Swapping side chains on a minibinder against a molybdopterin-dependent oxidoreductase

The binder covered a mixed patch on a molybdopterin-dependent oxidoreductase from Paracoccaceae: a stretch of strand, loops bearing two tryptophans, and a helical segment with acidic side chains. The sequence shown may be just one domain of the enzyme.

Target sequence: MLRRWFLAGAMAASACRVGARSQDDLLVVTGPGGQRHRFTEDDLAGFDWHRIATHTVWTEGLRVFEGPLLRDVLAACVADTAEIGQASLAMRALNDFRIDMPARDAWEFDVILARTMDGAPMRVRDKGPLWVVYPRDDRRELQTALYDERWIWQLCEIQITA

Starting binder, 69 residues: MSEELEDIIKDYEDILKWIEKNFDKLSPQSQYLIKRALKEENLDGEAIKTLIKNEIKRARRKGLGLKAV

The binder's helix 3 lay against target V57, W58, N95, F97 and W153 and reached A145, D148 and E149. Its helix 4 ran beside target N95, D96 and R98. All structures and all gains or losses in binding described here came from computation, and no measurement confirmed them. A script chose the swaps, always in the binder, and each mutant was built on and compared with the template, meaning the best design up to that point.

1. T50R changed a helix 4 threonine that had no lasting contact with the target. The mutant was predicted to bind more tightly and became the template. R50 formed a salt bridge with target E149, probably because arginine supplied both the reach and the positive charge that threonine lacked.

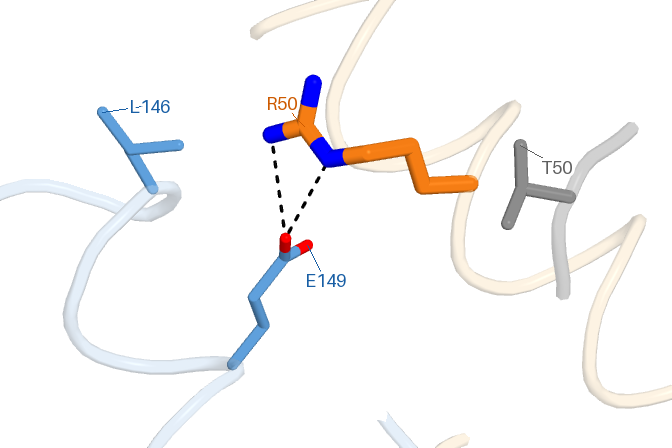
T50R is shown with target L146 and E149, with the old side chain gray, the new one orange and target residues blue, as in all the close-ups. Here and below, any dashes link polar atoms that lie close in one sampled model; the text counts only contacts that most of the models share.

2. D44N removed the charge from a loop residue that only grazed target A145. Predicted binding was essentially unchanged, and the template stayed. N44 made no persistent contact, suggesting that this charge mattered little.

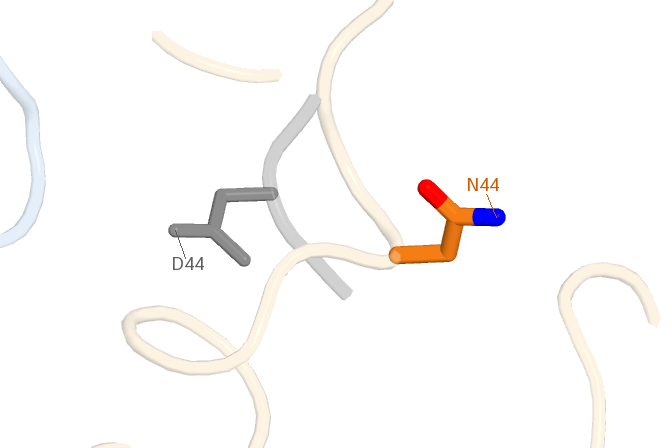
D44N is shown with the old binder laid onto the new pose, and no target residue is near enough to draw.

3. Q29E, Y32V and L33I came together in helix 3. Q29 had hydrogen-bonded to target N95 and rested on F97 and W153; Y32 had bonded to the target's V57 backbone and lain against V57 and W58; L33 had touched target W58 and E149. The mutant was predicted to bind far more weakly and was dropped. It could not be placed reliably on the target. Charge beside aromatic rings, lost tyrosine contacts or two β-branched residues in a helix could each have contributed.

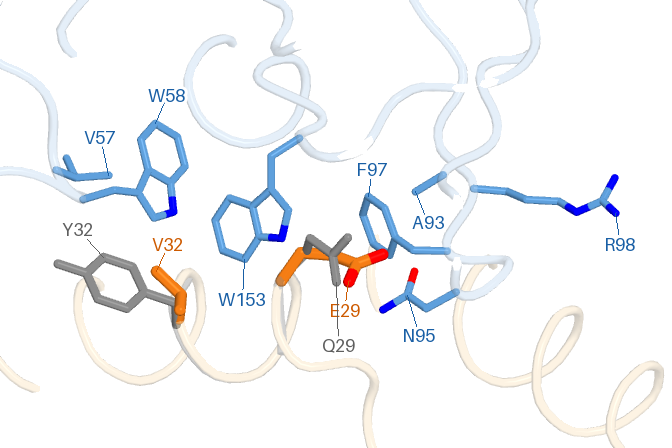
Q29E and Y32V are laid onto the template's pose, near target V57, W58, N95, F97 and W153.

4. A47K lengthened a helix 4 residue that had brushed target A145 and E149. The swap was computed to be unfavorable and was not kept. The mutant's position on the target was uncertain. Although a glutamate lay nearby, lysine may have been too long for this spot.

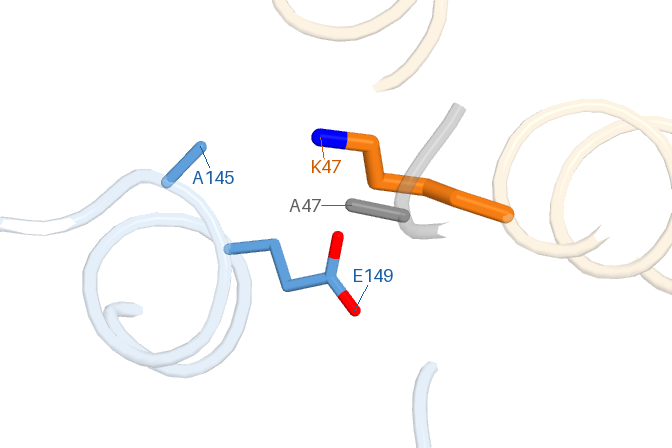
A47K is shown beside target A145 and E149.

5. Q29Y put a ring in place of the glutamine that bonded to target N95 and sat against F97 and W153. This was predicted to weaken binding greatly, so Q29 stayed. No dependable binding arrangement emerged. The site probably required glutamine's particular shape and hydrogen bonding, despite its aromatic lining.

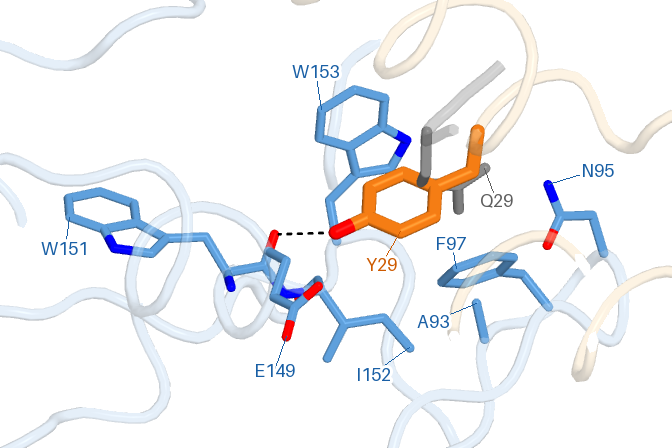
Q29Y is shown among target residues including N95, F97 and W153.

6. P28A, L33I and R36W all altered helix 3. P28 had skimmed target N95 and W153, and L33 had met target W58 and E149. R36 had touched target V57 and paired with D148, while lying near the like-charged R136. The combination was computed to be unfavorable and was set aside. Its pose was unresolved, and no single swap could be blamed, though tryptophan could not have preserved the salt bridge.

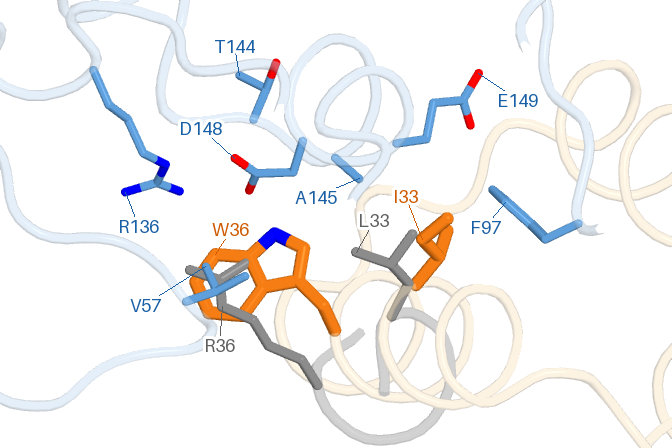
R36W and L33I are shown with target residues including V57, R136, D148 and E149.

7. R61W replaced a helix 4 arginine that held target D96 by a salt bridge and a backbone hydrogen bond, and also lay against the positive R98. Binding was predicted to weaken sharply, and the template was retained. The model found no convincing placement. Losing the hold on D96 apparently outweighed any relief from charge repulsion.

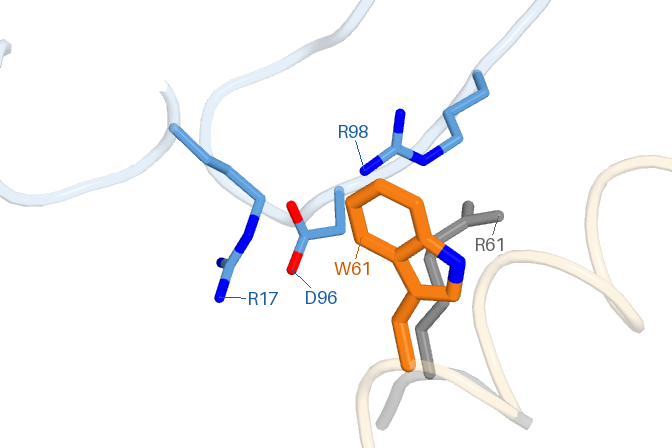
R61W is shown with target R17, D96 and R98.

8. S30A and A47V changed two small residues, S30 in faint contact with target F97 and A47 with target A145 and E149. The pair was predicted to strengthen binding, and both entered the template. A30 still only grazed F97, whereas V47 settled against E149; binder Q29 lost its hydrogen bond to target N95. Valine may have filled a gap that suited lysine poorly, or alanine may have steadied helix 3, but neither swap was tested alone.

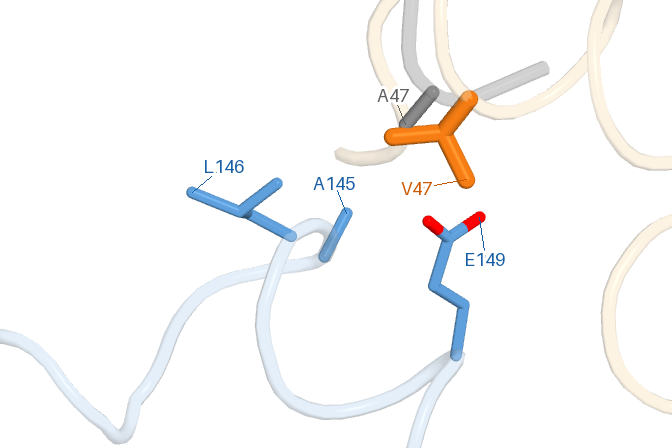
A47V is shown with target A145, L146 and E149.

9. R58T shortened the binder's helix 4 arginine that bonded to the backbone of target N95 and leaned on D96. The swap was computed to be strongly unfavorable and was discarded. No trustworthy pose was obtained. Threonine was presumably unable to reach the backbone and reproduce arginine's bond.

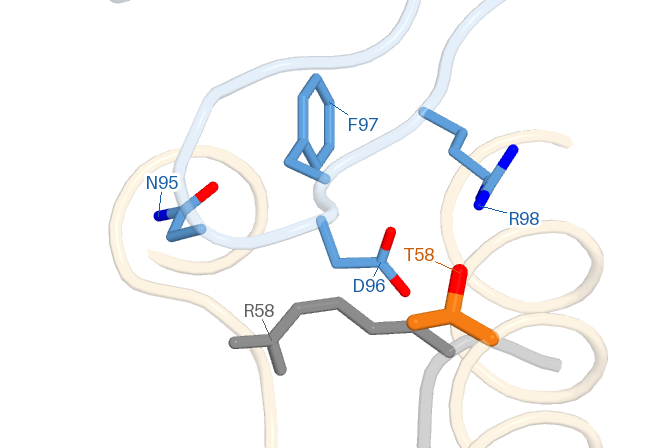
R58T is shown beside target N95, D96, F97 and R98.

10. N42W, D44T and R58W combined two loop swaps with one in helix 4. N42 had brushed target A145, D44 had no steady partner, and binder R58 had engaged target N95 and D96. This mutant was predicted to bind much more weakly and went no further. Its placement remained uncertain. Removing R58 was a plausible cause, given mutant 9, although the loop swaps could have contributed.

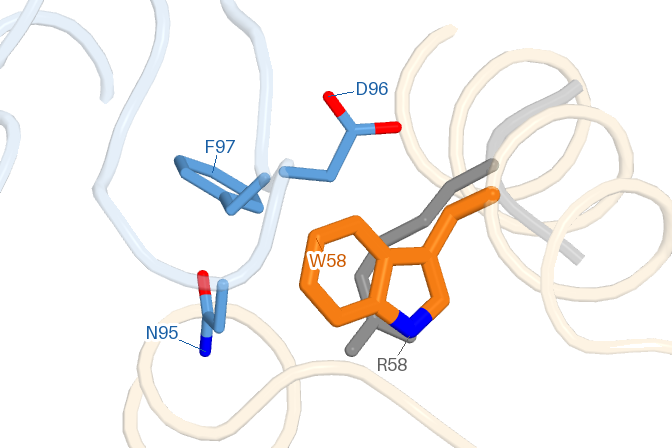
R58W is laid onto the template's pose, beside target N95, D96 and F97.

11. K62L exchanged a helix 4 lysine that had only glancing contact with target N95. The change was computed to be favorable, giving a new template. L62 rested against target D96, and binder Q29 regained its hydrogen bond to N95. A compact nonpolar side chain may have seated this edge of the interface better than a flexible, charged one.

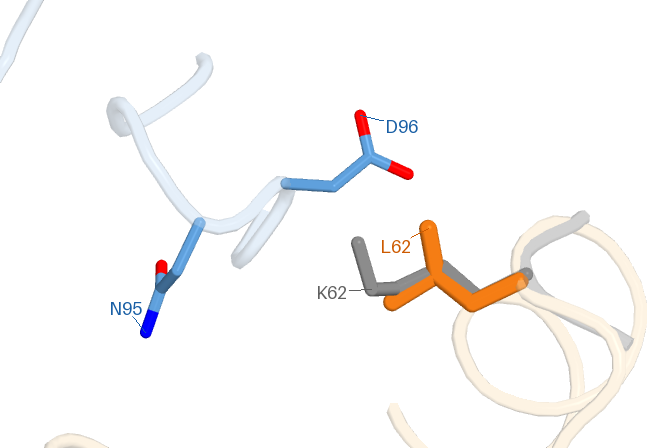
K62L is shown with target N95 and D96.

12. N54K replaced the helix 4 asparagine that hydrogen-bonded to the backbone of target R98. The mutant was predicted to bind more weakly, so N54 remained. K54 formed a salt bridge with target D100, but the backbone bond disappeared, as did binder L62's contact with D96. An exposed ion pair was probably poor compensation for a short, well-aimed hydrogen bond.

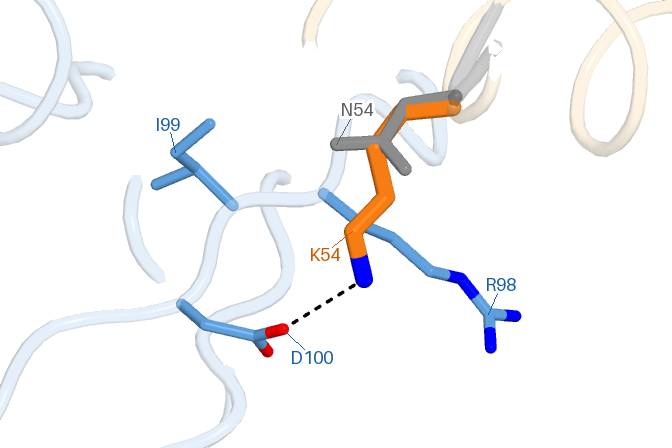
N54K is shown with target R98, I99 and D100.

13. Q29N and L62V each removed one carbon. Q29 had bonded to target N95 and the W153 backbone while contacting F97 and W153, and L62 had rested on target D96. Together they were predicted to weaken binding considerably, and neither was kept. N29 preserved the N95 bond and the aromatic contacts but missed the W153 backbone, and V62 scarcely reached D96. Lost reach at either position could explain the result.

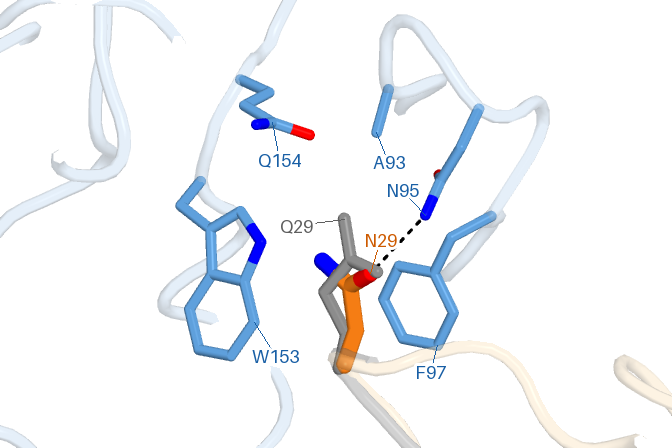
Q29N is shown with target A93, N95, F97, W153 and Q154.

14. L33V, R36Q and D44E were made together. L33 had lain against target D148 and E149, R36 had touched target V57 near R136, and D44 had grazed target A145. The set was computed to be unfavorable, leaving the template in place. On the target, V33 touched only E149, Q36 kept V57, and E44 brushed L146. Binder V47 gained contact with L146, while L62 lost D96. Thinner packing may have outweighed the removal of a repulsive charge.

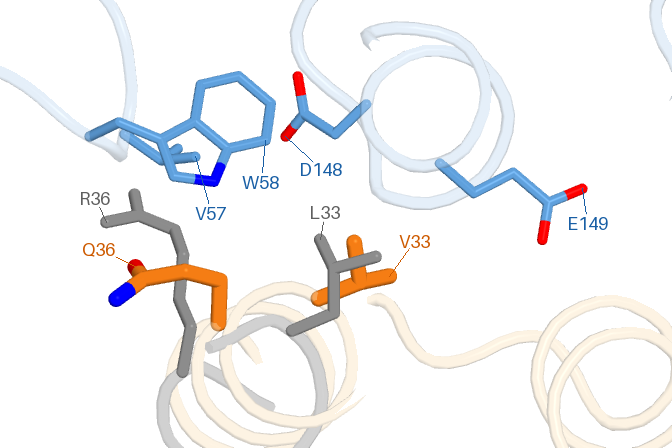
L33V and R36Q are shown with target V57, W58, D148 and E149.

15. A30M enlarged a helix 3 residue that only just met target F97. It was predicted to weaken binding severely and was rejected. M30 gained no closer contact, while binder V47 came away from target E149 and binder L51 from target F97. The larger side chain may have pushed helix 4 out of position.

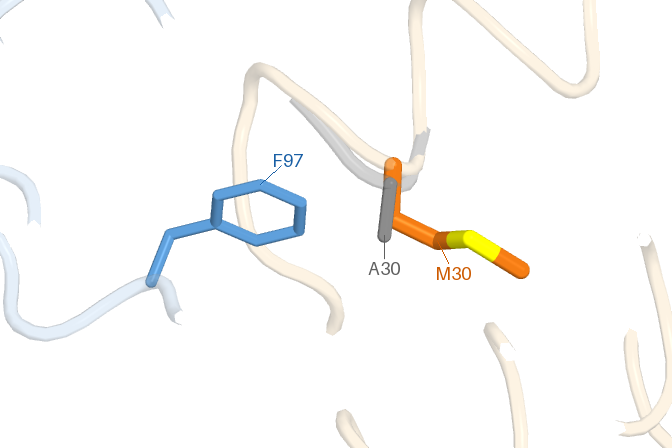
A30M is shown beside target F97.

16. Y32Q, R36Y and R50E spanned both contacting helices. Y32 had bonded to the target's V57 backbone and touched V57, W58 and W153; R36 had met target V57 near R136; R50 had paired with target E149. The mutant was predicted to bind far more weakly and was not carried forward. Q32 kept only W58 and W153, Y36 lay on V57, and E50 had no steady partner. Binder L33 picked up target W58, and L62 lost D96. Reversing the charge facing E149 was a likely cost, though it was not isolated.

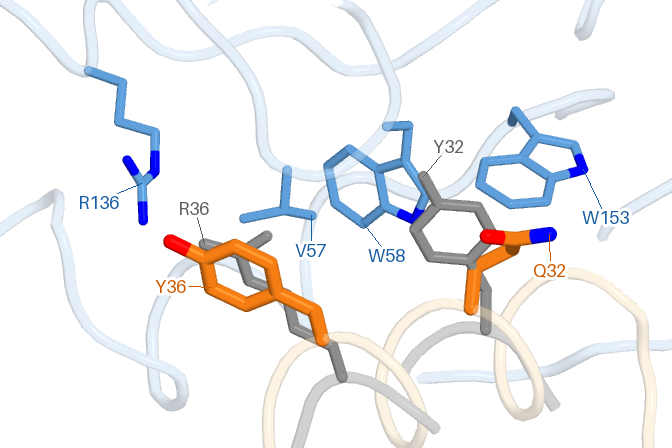
Y32Q and R36Y are shown with target V57, W58, R136 and W153.

17. Y32E, R36Y and A37Y reworked helix 3. Y32 had contacted target V57, W58 and W153, including the V57 backbone bond, R36 had touched V57 near target R136, and A37 had made no lasting contact. The trio was predicted to strengthen binding and became the template. Y37 lay against target T144, A145 and D148, hydrogen-bonding to the first two backbones and to D148. E32 retained only W58, and Y36 kept V57 without a like charge near R136. Binder V47 gained target L146, while L62 lost D96. The added Y37 contacts were an attractive explanation, but the three swaps shared the credit.

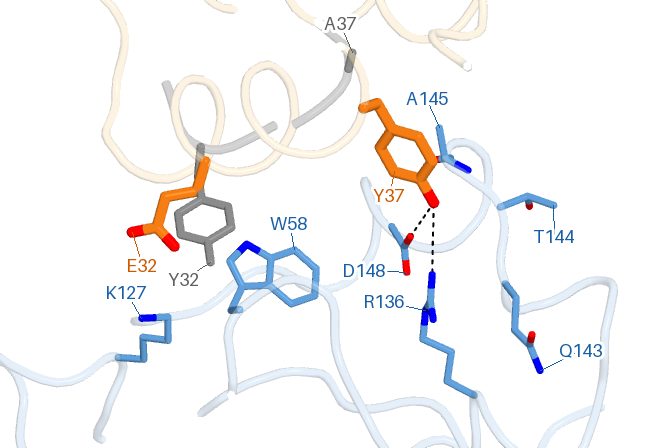
Y32E and A37Y are shown with target residues including W58, T144, A145 and D148.

18. Q29H, L33V and R50Q altered Q29, which engaged target N95, F97 and W153; L33, which covered target D148 and E149; and R50, the salt-bridge partner of E149. The combination was computed to be highly unfavorable, and the template stood. The mutant had no well-defined pose. Several interactions were probably disturbed at once, and their costs could not be separated.

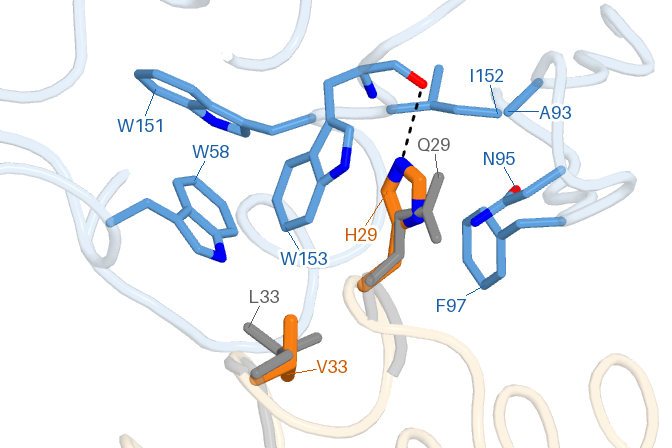
Q29H and L33V are shown with target residues including W58, N95, F97 and W153.

The best design was mutant 17, carrying S30A, Y32E, R36Y, A37Y, A47V, T50R and K62L. It was predicted to bind far more tightly than the starting binder, with a confidently modelled interface.

Final binder: MSEELEDIIKDYEDILKWIEKNFDKLSPQAQELIKYYLKEENLDGEVIKRLIKNEIKRARRLGLGLKAV

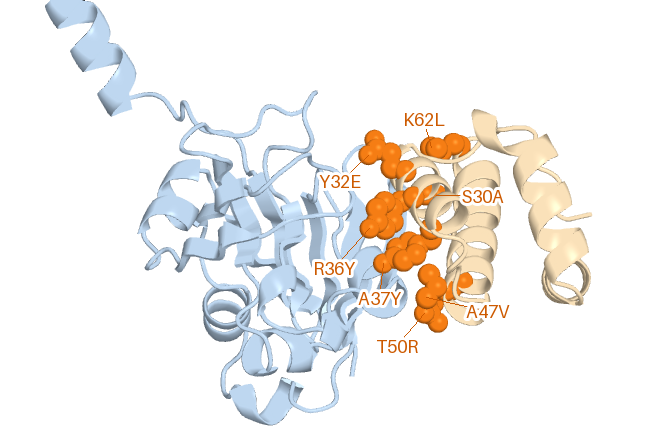
The whole final complex is shown with the target pale blue, the binder pale orange and side chains that differ from the start as orange spheres.

The predictions favored a binder that kept its polar anchors: Q29 for target N95, F97 and W153, N54 for the target's R98 backbone, R58 for the N95 backbone, and R61 for D96. Every mutant that replaced one of these was predicted to bind more weakly, and each position was tested at least once by a single swap.

Along the target's acidic helix, they favored arginine at binder position 50 facing E149. With less certainty, because these positions changed in groups, they also favored leucine at 33, a compact valine at 47, and tyrosine at 37 to cover and hydrogen-bond with target T144, A145 and D148. Binder position 30 did best small, and leucine was preferred to lysine at 62, although its contact with target D96 did not persist. Binder positions 32 and 36 accepted glutamate and tyrosine alongside Y37, while the charge at 44 seemed unimportant.

The changes to avoid, on these predictions, were long side chains at binder positions 30 and 47, aromatic rings in place of the polar anchors, and trading a backbone hydrogen bond for a new salt bridge at position 54.